Researcher: The target is a Leptospira MqsR family toxin from a type II toxin-antitoxin system: MKSRKPRFSLERIRDLIRSGNVVVTSTAQKDALEEFGLSEDEVKEEVLKLSSANFVESAPSKNFPGDYLDVYKQFIVGCKEEAYIKLQIREDFGVIVSFHLFGRM

The starting binder is a nanobody, numbered sequentially along its chain: QVQLQESGGGLVQAGGSLRLSCAASGISLRDAVIAWYRQTPGKQRERIAIILSEDVTKYVDSVKGRFTISRDDAKNTMYLQMNSLIPEDTAVYYCNLYRFTSDGSEQFWGRGTQVTVSS

Backbone model:
Amino acid sequence: MKSRKPRFSLERIRDLIRSGNVVVTSTAQKDALEEFGLSEDEVKEEVLKLSSANFVESAPSKNFPGDYLDVYKQFIVGCKEEAYIKLQIREDFGVIVSFHLFGRM
Amino acid sequence: QVQLQESGGGLVQAGGSLRLSCAASGISLRDAVIAWYRQTPGKQRERIAIILSEDVTKYVDSVKGRFTISRDDAKNTMYLQMNSLIPEDTAVYYCNLYRFTSDGSEQFWGRGTQVTVSS
């Protein structure tokens, strides 16, 4: 069931990124580089800029019952394109699950 | 099927060293986040070491400087080098792996291997 409230605290995600307790998945790194020219560190910097105004939805995983992903969108200034960003917290580290062009199939 | 199997545990004198190995099958470690946990009876399992990325490795304070997590992607095996062991390190040690997809993540555990440090 999709939700209009984030499952994961964005403040906690920021704290985890700042403390180096974050993973950017291989797919997110590849997409960010190819579609926006962003390095892994630049992806993290973009996520640090997110606010509640960027929130889209919290969606359950199709394949992993009980698992959720928080979806954000972010305008990437250098590219003038909008990014689709999926985030999670796993125990005590954050995961940037997706980072690709918004609306991409 | 993803399977993780630890080896290298045993009895060791205080001040000694052990190297734990964890062989993975059914998944490539290249695409995973890998960690070691330990558990003493009556306590919660605690993560003591994790490799978050090629450049980011984290340890709990109690093992920092004494334990080293590493991996050999060609052998699809992760390791925990344990030096300067003390009796408080006595525990069951588990290897752990997170696999990520665009739809979420999944965690896998080994069966555990006992490490006993005698004074």
């Amino acid at each position: 069931m999709k939700s209009r409230k984030p499952r994961f605290s964005l403040e906690r995600i920021r704290d985890l990124i700042r403390s180096g307790n974050v993973v950017v998945t291989s797919t997110a790194q590849k997409d960010a580089l190819e579609e926006f020219g962003l390095s892994e560190d630049e992806v993290k910097e973009e996520v640090l800029k997110l606010s509640s105004a960027n929130f889209v939805e919290s969606a359950p995983s199709k394949n992993f019952p009980g698992d959720y992903l928080d979806v954000y969108k972010q305008f990437i200034v250098g590219c003038k394109e909008e990014a689709y960003i999926k985030l999670q917290i796993r125990e005590d580290f954050g995961v940037i699950v997706s980072f690709h062009l918004f609306g991409r199939m | 099927q993803v399977q993780l199997q630890e080896s290298g545990g045993g009895l060791v004198q205080a001040g000694g060293s052990l190297r734990l190995s964890c062989a993975a099958s059914g998944i490539s470690l290249r695409d995973a986040v890998i960690a070691w946990y330990r558990q003493t009876p009556g306590k919660q399992r605690e993560r003591i070491a994790i490799i978050l990325s090629e450049d980011v490795t984290k340890y709990v304070d109690s093992v920092k400087g004494r334990f080293t997590i590493s991996r050999d992607d060609a052998k699809n095996t992760m390791y925990l080098q344990m030096n300067s062991l003390i009796p408080e390190d006595t525990a069951v040690y588990y290897c752990n792996l997170y696999r990520f997809t665009s739809d979420g993540s999944e965690q896998f555990w080994g069966r555990g291997t006992q490490v006993t440090v005698s004074s």

What does the site look like?

Modeller: Binder V33, I50, L52, Y98 and F100 cover a largely hydrophobic patch around target V23, F93 and V95. The binder's CDR3 also hydrogen-bonds to the target's S61–N63 loop, K86 and R90, while its framework R47 pairs with target E91 and D92. Every structure and outcome here is computed, and none is measured.

Researcher: Are the binder swaps D31G/E106R/Q107A likely to reinforce the interaction?

Modeller: No, it is likely left as is. Binder position 31 has no steady partner either way, R106 rests against target F64 as the glutamate does, and A107 gives up only a faint contact with target E91. Small gains elsewhere may balance lost bonds to that glutamate.

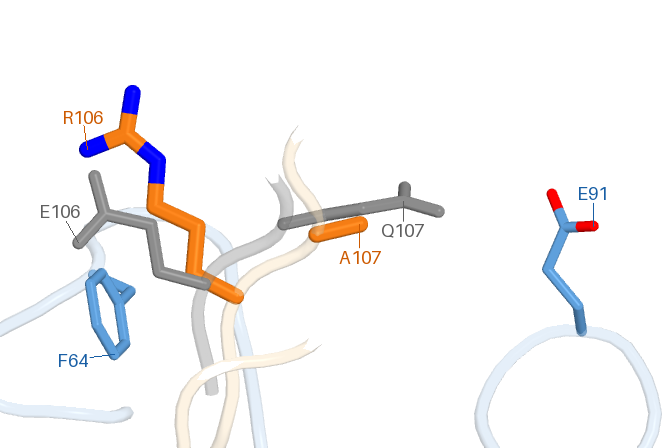
E106R and Q107A near target F64 and E91, with old side chains gray, new ones orange and target residues blue. Dashes in these pictures mark polar contacts in a single prediction; the text goes by what most predictions agree on, which may be fewer bonds.

Researcher: What's the predicted binding outcome of I50M/F100H/S105N?

Modeller: A large reduction, with no reliable placement on the target. In the incumbent, our best design so far, I50 and F100 cover the hydrophobic patch and S105 bonds to target R90. A polar histidine may suit that patch poorly, but the swaps can't be separated.

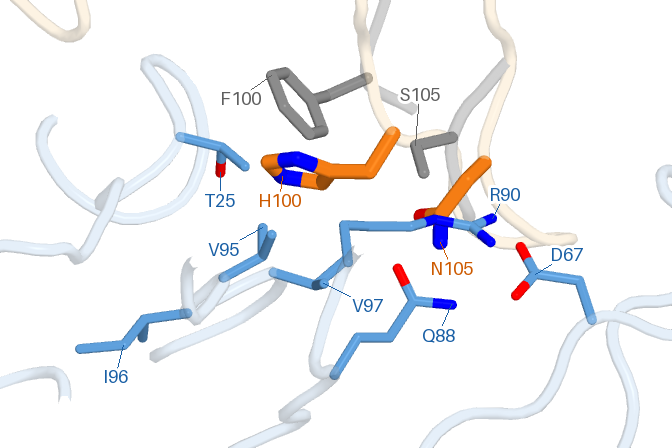
F100H and S105N laid onto the earlier pose, near target T25, R90 and V95.

Researcher: Up, down, or flat: predicted binding after T101L?

Modeller: Flat. Leucine presses against target F64, which threonine only grazes, but binder D103 loses contacts with target S61. The two effects may cancel.

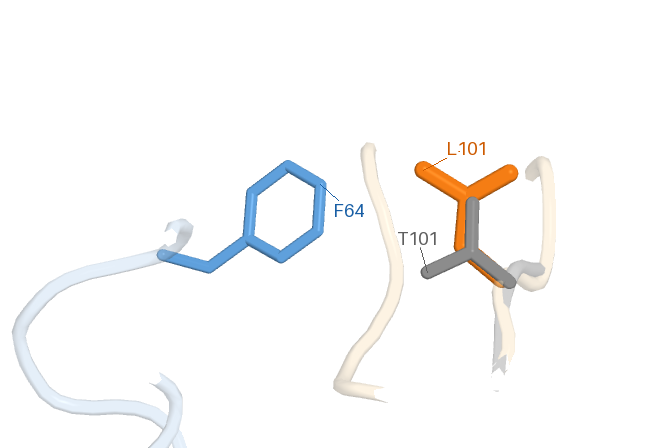
T101L beside target F64.

Researcher: Is L52N/F100L/S102R/S105G expected to make a weaker binder?

Modeller: Yes, far weaker, and the binding mode becomes uncertain. The incumbent's L52 and F100 both cover target V23 and F93, while its serines bond to target K86 and R90. Losing hydrophobic surface is a plausible cause, as is putting arginine near a lysine.

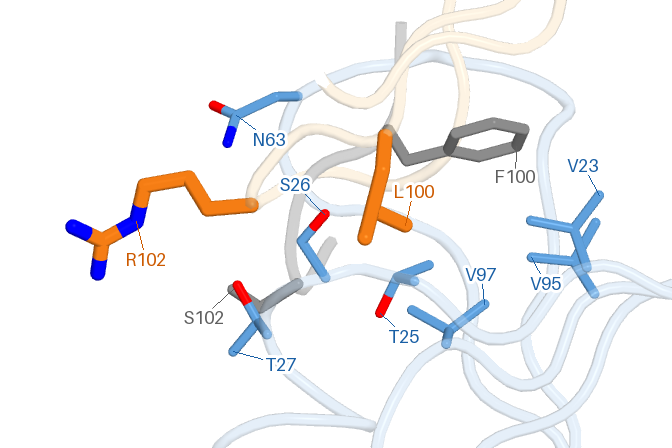
S102R and F100L laid onto the earlier pose, near target V23, T25 and T27.

Researcher: Before I put L52F/D103N/G104R on the order sheet, is it predicted to hurt binding?

Modeller: Yes, binding suffers badly, and no dependable complex emerges. The design enlarges L52, neutralizes the D103 that grips the target's S61–N63 loop, and puts a long side chain where G104 skims target D67, L69 and Q88. Crowding could contribute.

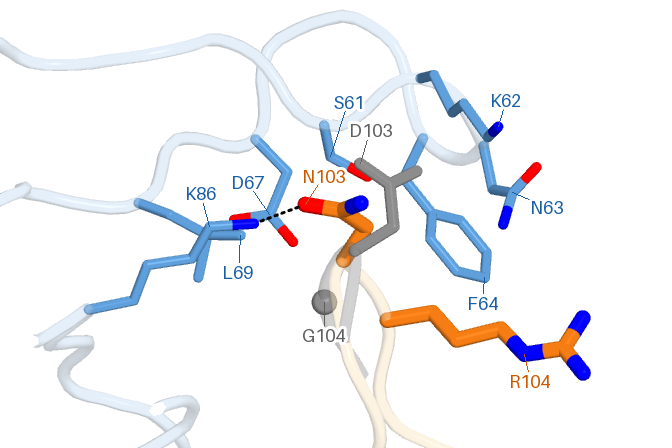
D103N and G104R near target S61, K62, N63 and D67.

Researcher: Is D31G alone likely to reinforce the interaction?

Modeller: Yes, likely reinforced, making this the incumbent. The CDR1 aspartate has no steady partner and glycine merely brushes target S26, so contacts explain little. Shedding a charge or freeing the backbone might help, and E106R/Q107A may have masked that benefit earlier.

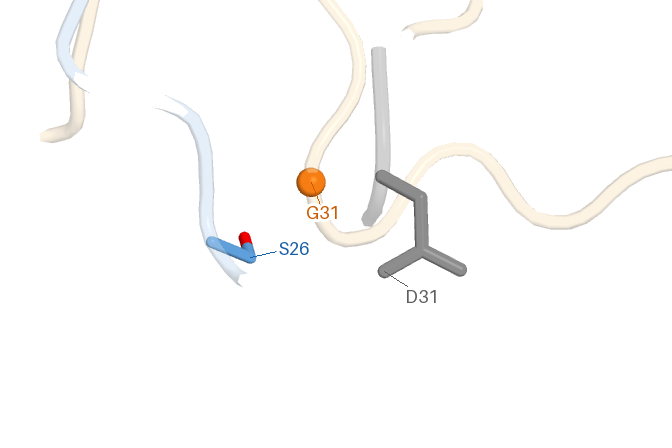
D31G beside target S26.

Researcher: What binding outcome is expected from T101D/S102D/Q107E?

Modeller: An improvement, and all three carry forward. Binder D101 bonds to target N63 and meets F64, where threonine makes only light contact. D102 keeps the backbone bond to target K86, adds one to S98 and leans on T27. E107 has no steady partner. Binder D103 also gains a salt bridge to target K86, so an acidic CDR3 seems to suit this lysine-bearing surface, though no single swap can take the credit.

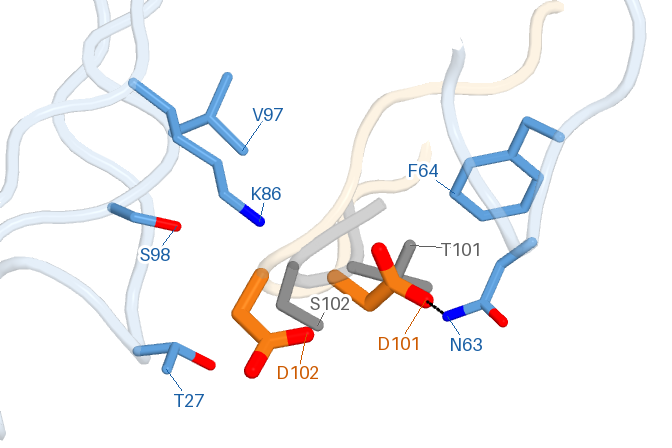
S102D and T101D near target T27, N63, F64, K86 and S98.

Researcher: Up, down, or flat in the model after V56Q/G104F/S105A?

Modeller: Sharply down. Alanine lacks the hydroxyl that lets binder S105 bond to target Q88 and R90. F104 only skims target S61 and N63, away from glycine's neighbours, and Q56 adds merely faint contacts around target G20. Binder F100 also leaves target V23, suggesting that the whole loop shifts.

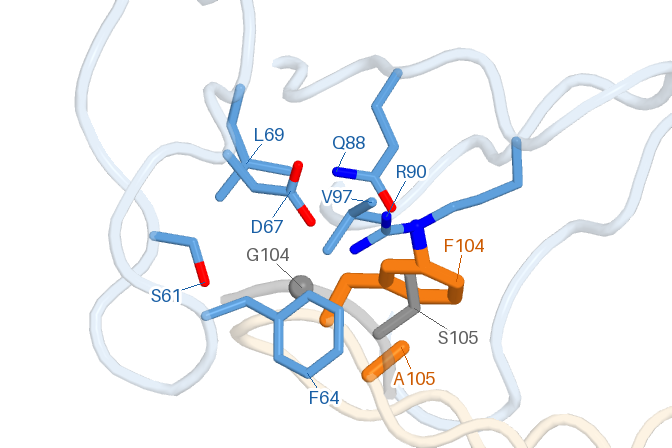
S105A and G104F near target S61, D67, Q88 and R90.

Researcher: Does I50V make a weaker binder in the prediction?

Modeller: No, binding is about unchanged, and the incumbent stays. The shorter CDR2 side chain no longer reaches target F93, but binder F100 picks up that contact and may compensate.

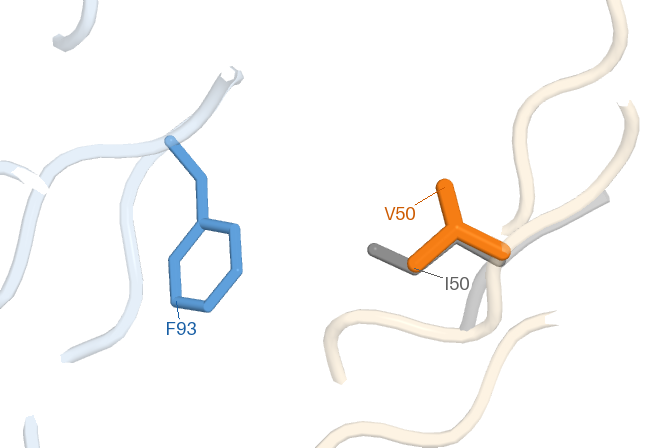
I50V beside target F93.

Researcher: Before I order V56A/Y98L/F100H/G104T, is it expected to hurt binding?

Modeller: Yes, severely, with no trustworthy pose. V56 only brushes target G20, but the incumbent's Y98 lies against target R90 and F93, and its F100 covers V23, T25 and V95. Replacing both rings while filling the space beside G104 may disturb too much.

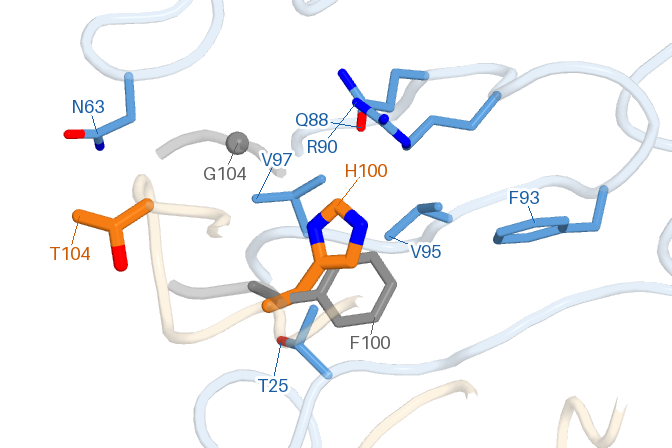
F100H and G104T near target T25, Q88, F93 and V95.

Researcher: Is the interaction likely to be reinforced by F100W/D101A/D102E/S105Q?

Modeller: No, likely undermined, and by a lot. Tryptophan reaches target F93, V97 and Q88 but leaves V23. Meanwhile A101 loses the bond to target N63, E102 the one to S98, and Q105 those to D67, Q88 and R90. A bigger ring apparently can't make up for that polar network.

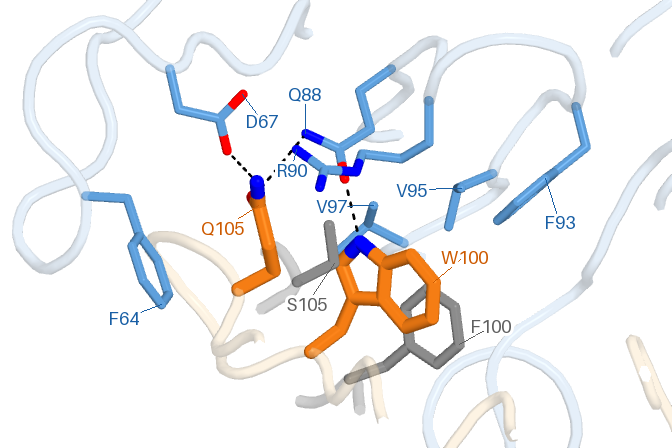
F100W and S105Q near target Q88, R90, F93 and V97.

Researcher: What's the modelled outcome of I50W/G104F/E106M?

Modeller: A large reduction, without a credible pose. The incumbent's I50 touches target F93, its E106 touches F64, and G104 lies close to the surface. The two bulky rings may not fit, though neither is tested alone.

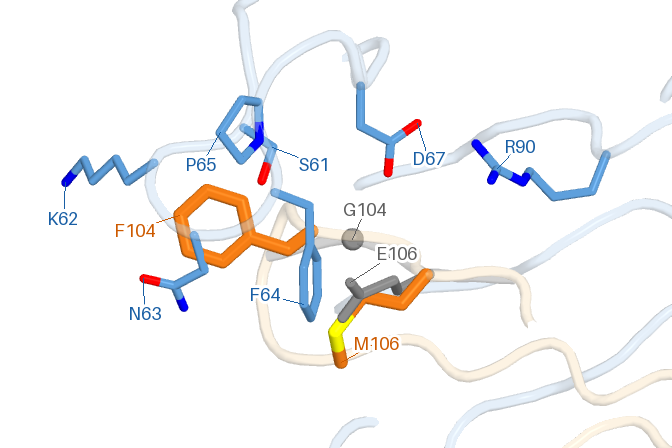
G104F and E106M laid onto the earlier pose, near target S61, F64 and D67.

Researcher: Up, down, or flat: expected binding after G31N/D102Q/D103E?

Modeller: Down. Binder N31 gains a hydrogen bond to target S26, but Q102 loses target T27 and the backbone bond to K86. E103 keeps the salt bridge to K86 yet loses its side-chain bonds to the target's S61–N63 loop. That suggests length matters as well as charge.

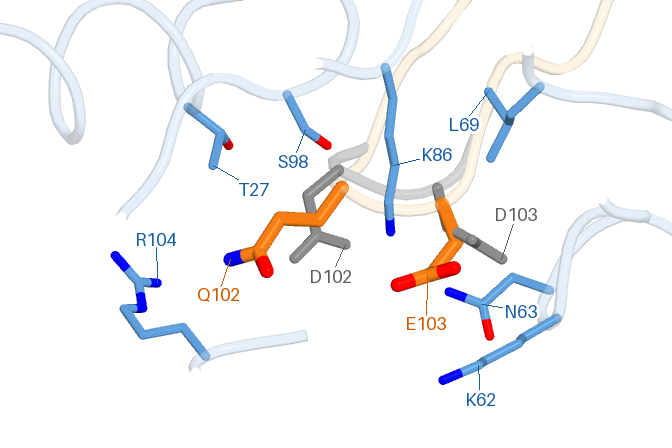
D103E and D102Q near target T27, K62, N63, K86 and S98.

Researcher: Would G31H/L52V/Y98S/G104F give a weaker predicted binder?

Modeller: Yes, much weaker, and its position on the target is unresolved. The design shrinks L52 and Y98, both of which cover target F93, and replaces two glycines with rings. Lost packing and crowding are both plausible.

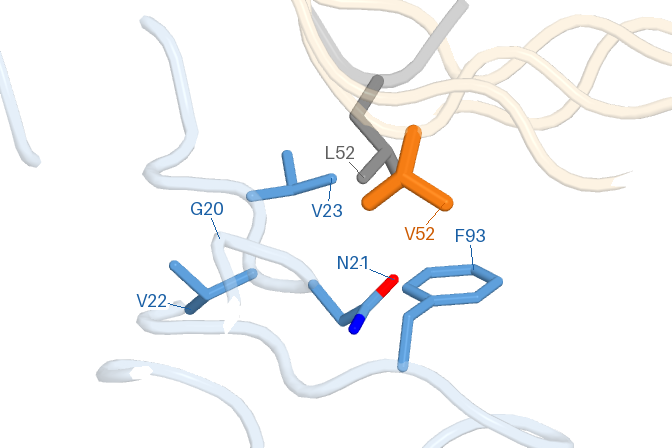
L52V near target N21, V23 and F93.

Researcher: Before Y98I/D101T/D102R goes on the order sheet, does the model say it hurts?

Modeller: Yes, binding suffers. I98 keeps target R90 but loses F93, and T101 keeps target F64 but loses the N63 bond. R102 forms a salt bridge with the target's D31 while giving up backbone bonds to K86 and S98. The new bridge seems too little to cover these losses.

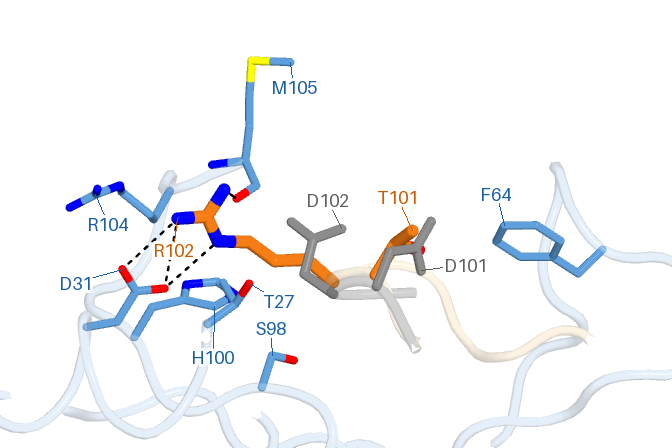
D102R and D101T near target T27, D31, F64 and S98.

Researcher: Is L52I likely to reinforce the interaction?

Modeller: No, likely undermined. Isoleucine still meets target N21 and F93 but loses V23, and binder K58 trades its bond to target S19 for one to N21. The two side chains are the same size, so branching nearer the backbone probably spoils the fit.

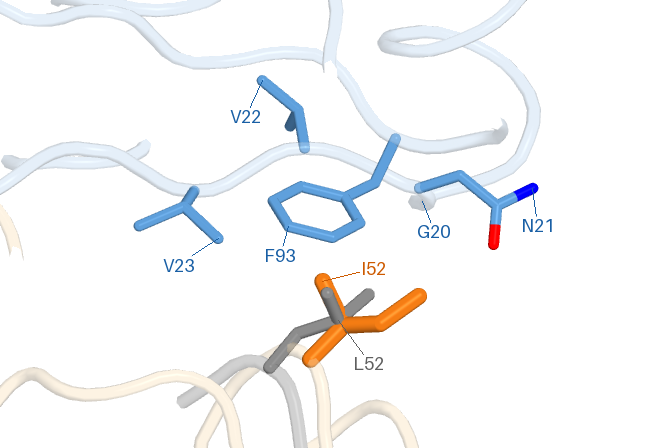
L52I near target N21, V23 and F93.

Researcher: What's the computed binding outcome of D103Y?

Modeller: A reduction. Tyrosine keeps the backbone bond to target S61 and lies against K62 and N63, but the side-chain hydrogen bonds and the K86 salt bridge go. A short carboxylate seems better suited to accepting bonds from this loop.

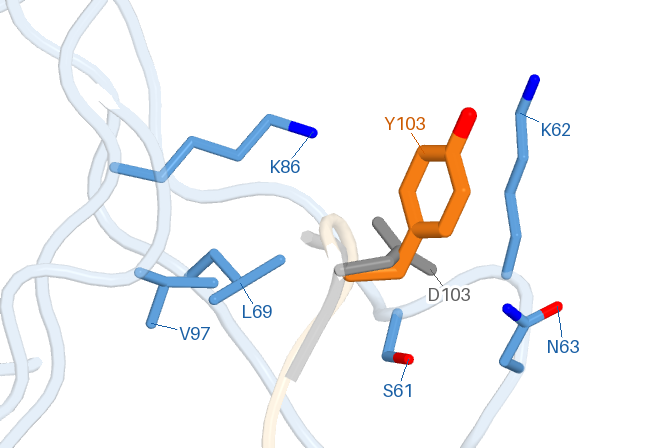
D103Y near target S61, K62, N63 and K86.

Researcher: Up, down, or flat: predicted binding after R30K/V56N/Y98V/R99Y?

Modeller: Up, so this becomes the incumbent. N56 bonds to the backbone of target G20, which valine only brushes. Y99 settles against target F64, a natural partner for a ring, where arginine hardly reaches. V98 keeps target F93 but releases R90, and position 30 still has no steady partner. The gain belongs to the set.

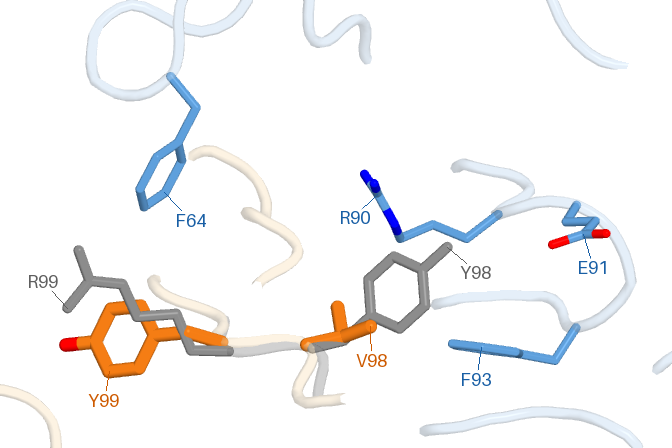
Y98V and R99Y near target F64, R90 and F93.

Researcher: Is D101V/D102Q/G104Q expected to weaken the binder?

Modeller: Yes, greatly. V101 loses target N63 and F64, and Q102 loses T27, K86 and S98. Q104 bonds to target S61 and K62, but binder D103 loses its S61 bonds and Y99 leaves target F64. The glutamine may be displacing its neighbour.

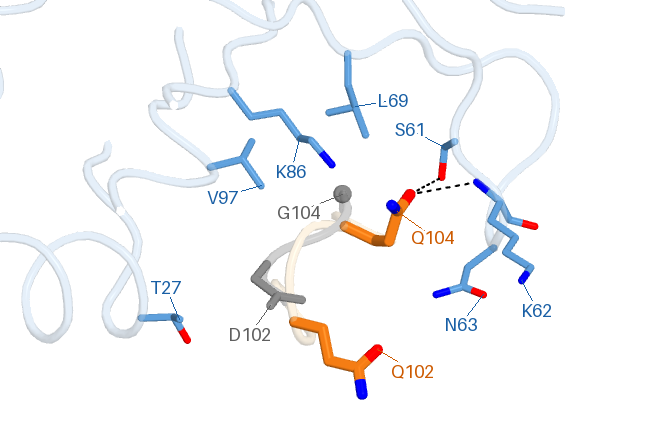
G104Q and D102Q near target T27, S61, K62 and K86.

Researcher: Which design comes out best overall?

Modeller: The one carrying R30K/D31G/V56N/Y98V/R99Y/T101D/S102D/Q107E, which has a confidently modelled interface and is predicted to bind far better than the start: QVQLQESGGGLVQAGGSLRLSCAASGISLKGAVIAWYRQTPGKQRERIAIILSEDNTKYVDSVKGRFTISRDDAKNTMYLQMNSLIPEDTAVYYCNLVYFDDDGSEEFWGRGTQVTVSS

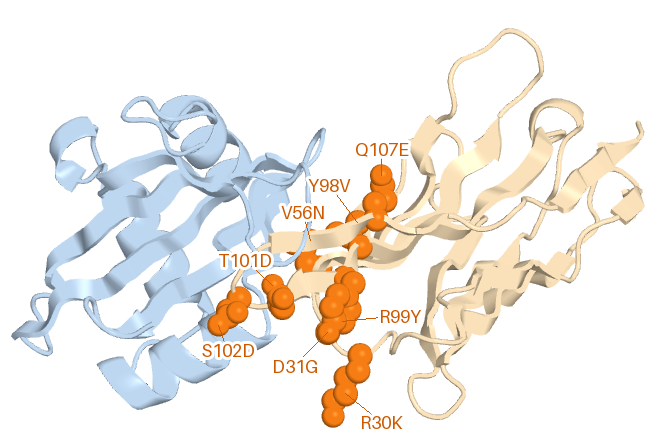
The final complex, with the target pale blue, the binder pale orange and side chains that differ from the start as orange spheres.

Researcher: So what does this target want from a binder?

Modeller: The predictions favor well-fitted hydrophobic cover for target V23, F93 and V95, supplied by binder V33, I50, L52, V98 and F100. Leucine beats isoleucine at 52, whereas 50 tolerates valine.

They also favor a compact, acidic CDR3 tip. Binder D103 grips the target's S61–N63 loop and K86, flanked by D101 and D102, while S105 offers a small hydroxyl to target Q88 and R90. At the edges, glycine is preferred to aspartate at binder 31. A ring at 99 for target F64 and an amide at 56 for target G20 look useful, though they arrive together.

Avoid lengthening the tip's aspartates or removing their charge, and be wary of replacing binder F100, G104 or S105. Every design that changes one of those three falls far in predicted binding, although always alongside other swaps.